Target: SCP2 domain-containing protein from Chloroflexota

Target sequence: MFNNVTEMFDKLRERFNAEKARGDNAVIAFDLRGEGGGAFWLQVRDGALSLGEGTPPAEADAILRAEAADLMKIMGGELNPMMAFMSGKVKVERNMGIMMKLMGWFGL

Starting binder sequence: SSEEVEELFRAVERSGSPRAARLFLYLALLAFLMILQDDESELRRELRREYERVAREIERIVAEAEAQ

In silico complex, binder last:
């Protein structure tokens, strides 16, 4: 269960597979609104993962937008992810192809 | 697998189906949530079951669109 960005970043670093990301260059932004949220980003640059807060190092290729509270409810089992997605509580904008690559970087 | 995901993504692109594309984004959300779970988590198992269901639904939609 993730209660903050630090825990999320730790898990992402643990699961990242640099071999799967070789040759990829992308920025994914996270716009988590409300209490406990913030602006965060993930960058892959020639197989290297960087994570940070605030303004991304380049224009984001994809953006995940949600209320931080809603994301926490999904992670805690209190909000059904299909209901959240269908109601617009969680959105993914811009490049769908980069989201496909993310799945590969993290072993799915 | 990443090969299976890439094949599904390409099929979604070829189909031109907005419905398939939207479900692919939901599939990506499910995958992201699974990445954040401990390997033995009950929630991760539930997310994987939903992921597999959604992937099959995307396949059905793409096949239907291609038949038209």
């Amino acid at each position: 269960m993730f209660n903050n960005v630090t825990e999320m970043f730790d898990k992402l670093r643990e699961r990242f597979n640099a071999e799967k990301a070789r040759g990829d260059n992308a920025v994914i932004a996270f716009d988590l609104r409300g209490e406990g949220g913030g602006a965060f980003w993930l960058q892959v640059r020639d197989g290297a993962l960087s994570l940070g807060e605030g303004t991304p190092p380049a224009e984001a290729d994809a953006i995940l937008r949600a209320e931080a509270a809603d994301l926490m409810k999904i992670m805690g089992g209190e909000l059904n992810p299909m209901m959240a997605f269908m109601s617009g509580k969680v959105k993914v904008e811009r490049n769908m192809g980069i989201m496909m690559k993310l799945m590969g970087w993290f072993g799915l | 697998s990443s090969e299976e995901v890439e094949e599904l993504f390409r099929a979604v692109e070829r189909s031109g189906s907005p419905r398939a594309a939207r479900l692919f984004l939901y599939l990506a959300l499910l995958a992201f949530l699974m990445i954040l779970q401990d390997d033995e988590s009950e929630l991760r198992r539930e997310l994987r079951r939903e992921y597999e269901r959604v992937a099959r639904e995307i396949e059905r939609i793409v096949a239907e669109a291609e038949a038209q």

All structures and outcomes here are model predictions, and none has been checked by experiment.

## Candidate 1

What does R22L+Q37D, in the binder's second helix and the following loop, do to the starting design?

Result: It ranks worse. L22 still touches target F85 but cannot make arginine's hydrogen bond to the target M86 backbone. D37 meets target M75 and gives up the backbone hydrogen bond to target R15. Either loss could be responsible.

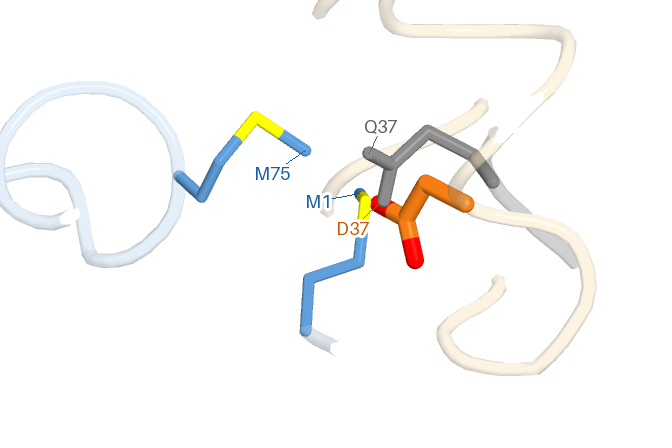
Q37D beside target M1 and M75, with the old side chain gray, the new one orange and target residues blue. Dashes in these pictures mark polar contacts in a single prediction; a bond that most other predictions lack is treated as absent in the text.

## Candidate 2

How does L25F, in the second helix, compare with the parent, still the starting design?

Result: The modelled interaction gets weaker. Leucine lies against target F85, V92 and M96, whereas phenylalanine misses V92. The larger ring may sit awkwardly in this version of the interface.

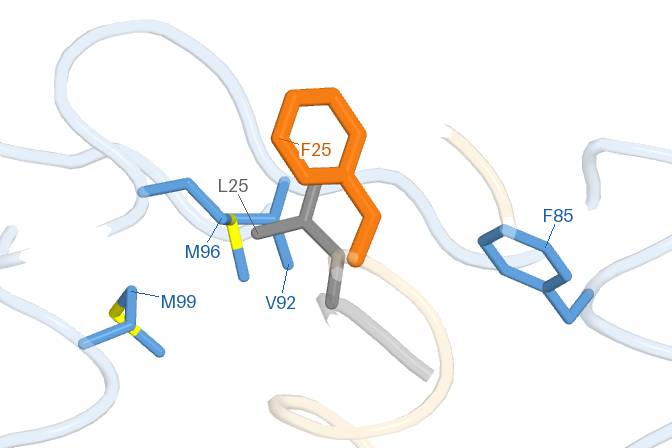
L25F with target F85, V92, M96 and M99.

## Candidate 3

What follows from Y26F+E50Y, in the second and third helices?

Result: The candidate ranks far worse. F26 keeps tyrosine's contacts with target P81, M82 and F85, but lacks the hydroxyl that bonds to the M82 backbone. Y50 reaches target N80 and P81, where glutamate only grazed M82. The lost bond is a plausible cause, though the mutations cannot be separated.

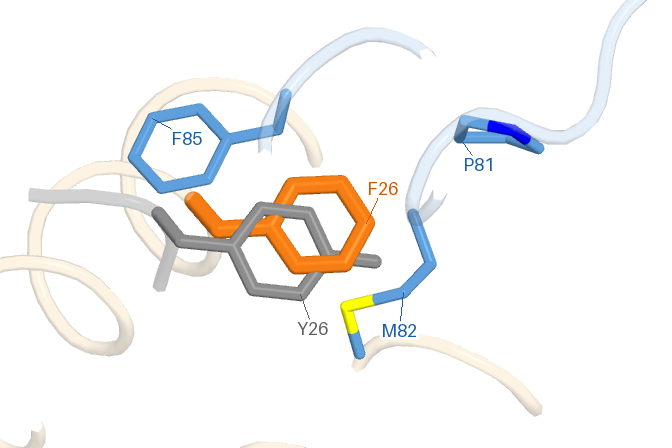
Y26F with target P81, M82 and F85.

## Candidate 4

How does the second helix respond to F24L?

Result: The mutation comes out behind in the prediction. Phenylalanine spans target M96 and M100, while leucine reaches only M100. Methionines fit well against aromatic rings, and the smaller side chain probably covers too little of them.

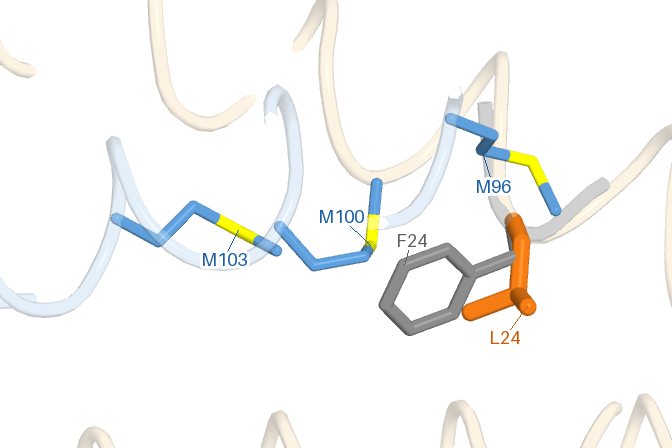
F24L with target M96, M100 and M103.

## Candidate 5

What does R44K+R48L do in the third helix?

Result: It ranks worse. Lysine leaves a positive charge near target R15, and binder position 48 has no lasting target contact either way. Contacts slip elsewhere, including binder A28 with target M99, but nothing local explains the decline.

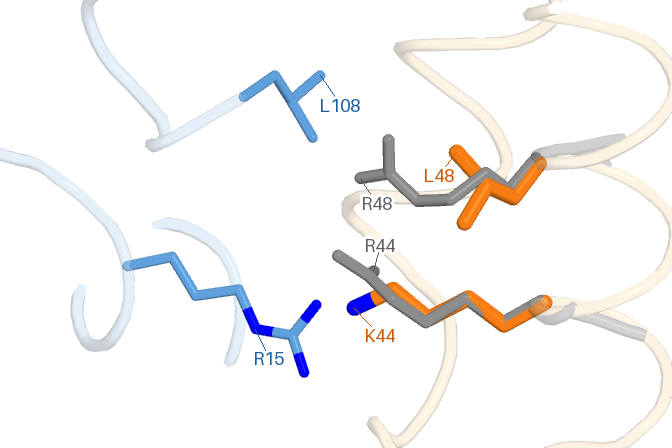
R44K+R48L with target R15 and L108.

## Candidate 6

What happens with S1W at the binder's N-terminus?

Result: The predicted interaction weakens. Like serine, tryptophan only brushes target L108, so its bulk appears to buy nothing. Binder Y51 loses target M103, with no evident link to the mutation.

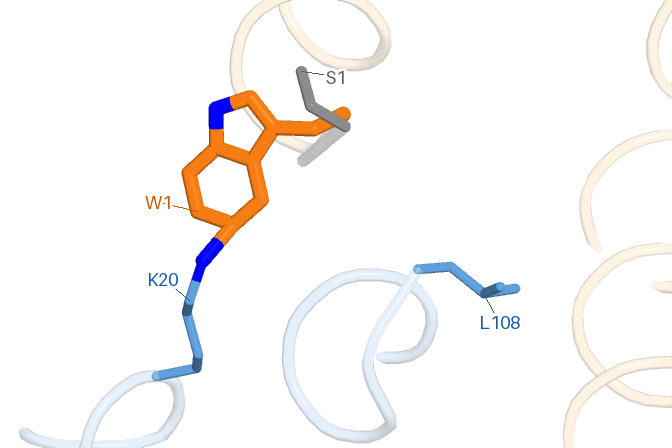
S1W with target K20 and L108.

## Candidate 7

How does I35R fare near the end of the second helix?

Result: It falls behind the parent in the prediction. Isoleucine rests on target F106 and L108, and its backbone bonds to target R15. Arginine gains a hydrogen bond to the F106 backbone but loses L108 and the R15 bond. It also brings positive charge close to R15, which probably repels it.

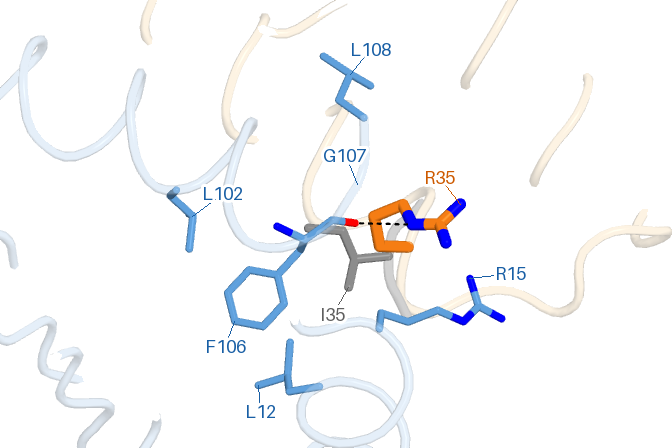
I35R with target L12, R15, F106 and L108.

## Candidate 8

What is the effect of the adjacent mutations Y26M+L27W?

Result: The pair ranks worse. M26 retains the nonpolar contacts with target P81, M82 and F85, and W27 meets target M103 as leucine did. As in candidate 3, the hydrogen bond to the M82 backbone disappears, suggesting that the hydroxyl matters, although neither candidate changes it alone.

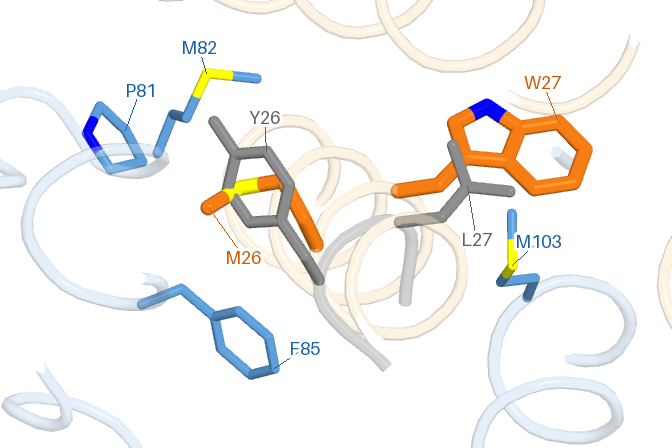
Y26M+L27W with target P81, M82, F85 and M103.

## Candidate 9

What does the charge reversal R44E do in the third helix?

Result: The ranking is essentially unchanged, and the parent stays. Glutamate removes the like charge near target R15 but forms no stable contact of its own. That repulsion seems to cost little.

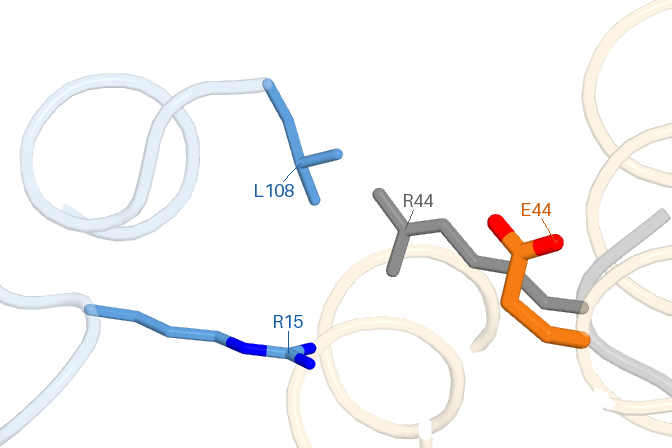
R44E with target R15 and L108.

## Candidate 10

How does A28V+L36I, both in the second helix, compare?

Result: The modelled interaction gets weaker. V28 adds target M103 to alanine's contact with M99. Leucine at binder position 36 reaches target F2, M8, L12 and M75, but isoleucine keeps only M75. Branching nearer the backbone may shorten its reach, though valine could share the blame.

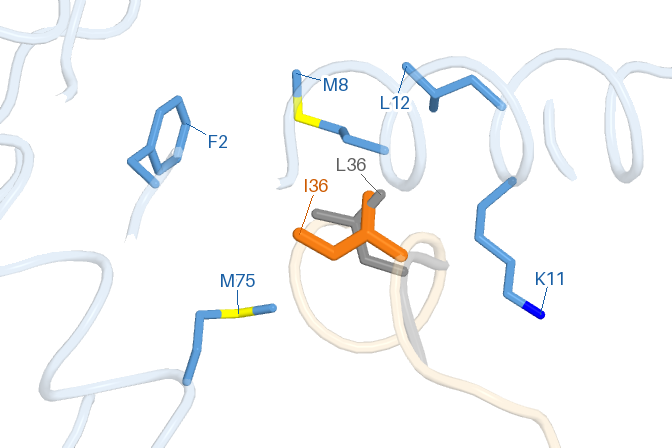
L36I with target F2, M8, K11, L12 and M75.

## Candidate 11

What comes of L29F in the middle of the second helix?

Result: It ranks far better and becomes the parent. Leucine touches target F85 and V90; phenylalanine keeps both and extends to L64, L71 and I74. The ring appears to fill a hydrophobic pocket that leucine left partly empty. Binder R22 and Y26 also settle against target M86.

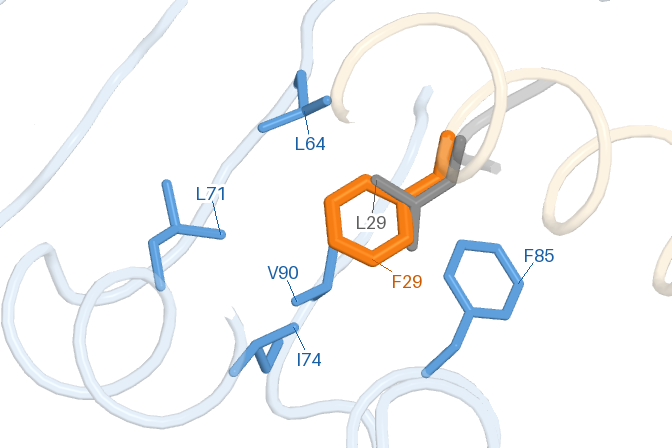
L29F with target L64, L71, I74, F85 and V90.

## Candidate 12

With L29F in place, what does F24Q do?

Result: It comes out behind in the prediction. Glutamine, like leucine before it, holds target M100 and loses M96. Since polar and nonpolar replacements both fall short, the ring's breadth is probably what counts.

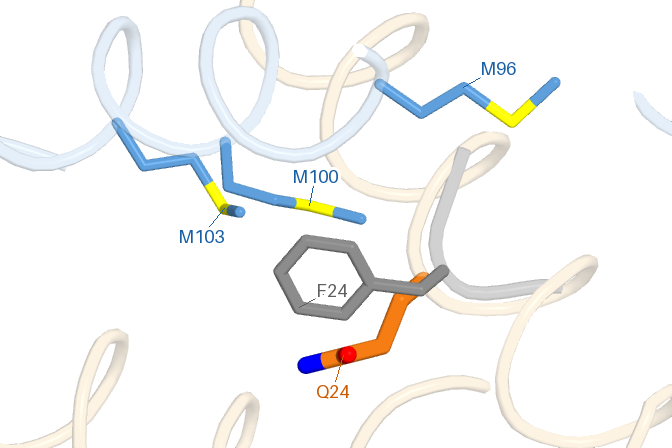
F24Q with target M96, M100 and M103.

## Candidate 13

How does S2E+E50V, in the first and third helices, fare?

Result: It ranks far worse. E2 turns serine's hydrogen bond with target K20 into a salt bridge and touches target G104. V50 loses glutamate's faint contact with target M82, while binder R22 and Y26 leave target M86 and binder L27 leaves target M103. Candidate 3 also replaced binder E50 and dropped sharply, so that residue may matter, but neither case isolates it.

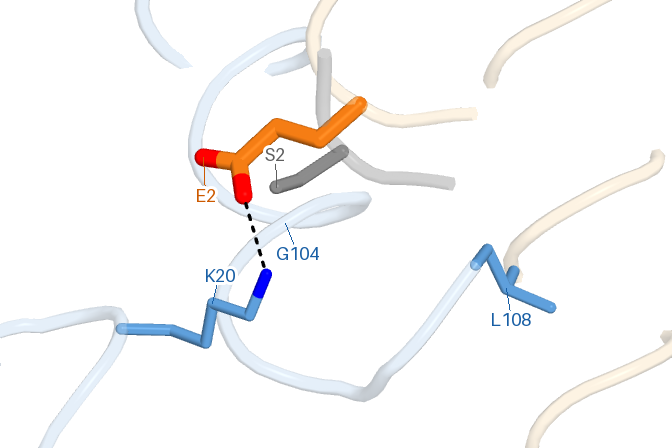
S2E with target K20, G104 and L108.

## Candidate 14

What does L27Y change in the second helix?

Result: The modelled interaction gets stronger, and L27Y joins L29F in the parent. Both side chains contact target M103, and binder L23 now touches target M86. A ring may suit the methionine better, but this is tentative: tryptophan here ranked worse when paired with Y26M.

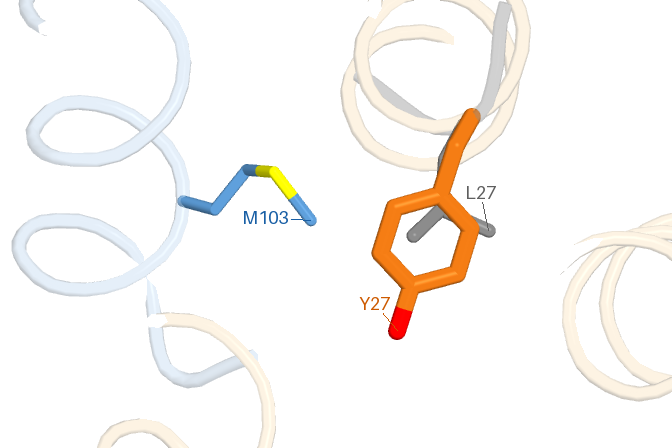
L27Y with target M103.

## Candidate 15

What happens with Q37N in the loop after the second helix?

Result: The candidate ranks worse. Like aspartate earlier, asparagine meets target M75 and loses the backbone bond to target R15. Binder I35 and D39 also lose their bonds to R15, although binder D38 gains a salt bridge to it. A short polar side chain seems to rearrange this loop unfavorably.

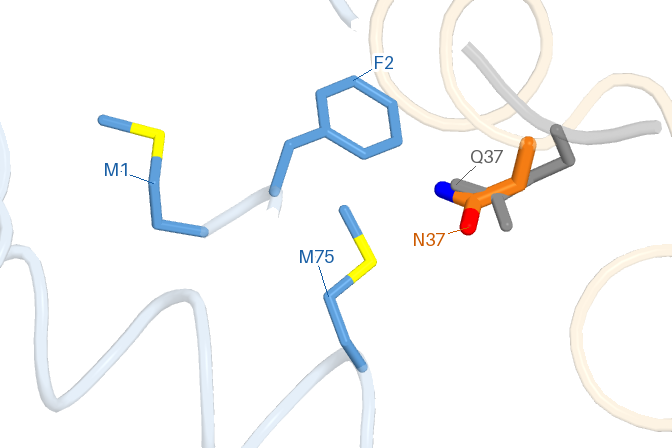
Q37N with target M1, F2 and M75.

## Candidate 16

What does L25F+Q37L do on the parent carrying L27Y+L29F?

Result: It comes out ahead in the prediction, and both mutations are kept. F25 trades target F85 for N95 and M99 while retaining V92 and M96. L37 preserves the backbone bond to target R15 and adds a nonpolar contact with target M75. L25F alone ranked worse on the starting design, so either the new surroundings suit it or Q37L outweighs its cost.

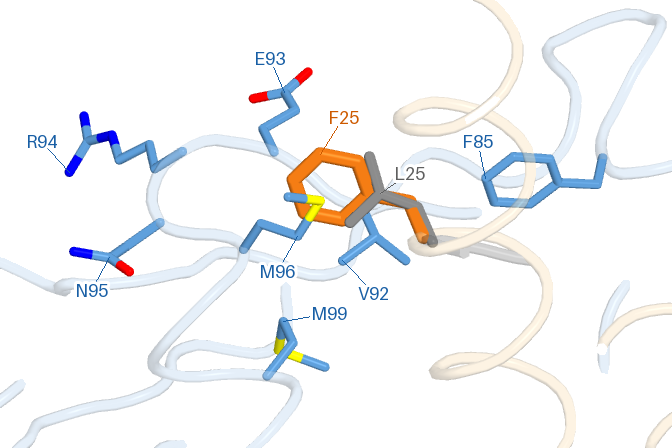
L25F with target F85, V92, N95, M96 and M99.

## What the predictions favor

The best design carries L25F+L27Y+L29F+Q37L and ranks far better than the start, with a confidently predicted interface.

Final sequence: SSEEVEELFRAVERSGSPRAARLFFYYAFLAFLMILLDDESELRRELRREYERVAREIERIVAEAEAQ

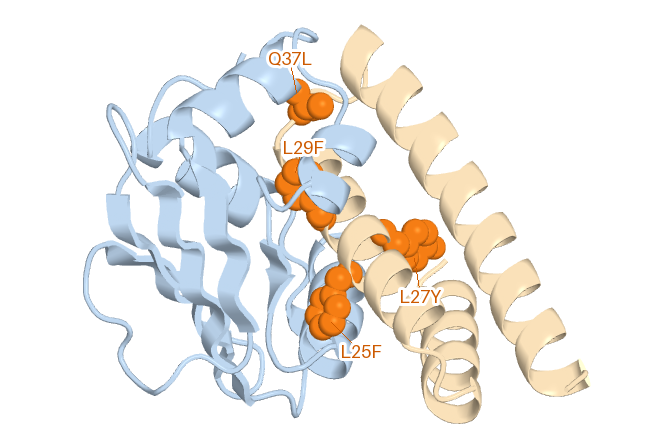
The whole final complex, with the target pale blue, the binder pale orange and side chains that differ from the start as orange spheres.

The predictions favor a hydrophobic second helix laid against the target's methionine-rich surface. The clearest gain is phenylalanine at binder position 29, in the pocket of target L64, L71, I74, F85 and V90. Binder F24 is preferred over target M96 and M100, binder Y27 against target M103, and binder I35 against target F106 and L108. With less certainty, the predictions favor binder Y26 for its bond to the target M82 backbone, binder L36 for its reach to target M8 and L12, and binder F25 together with L37.

At the polar edge, the best design keeps backbone bonds from binder positions 35 and 37 to target R15, and salt bridges from binder D38 and D39 to target K11 and R15, respectively. The predictions disfavor smaller side chains at binder position 24, positive charge at 35, short polar residues at 37 and bulk at the N-terminus, and they suggest caution in replacing binder E50.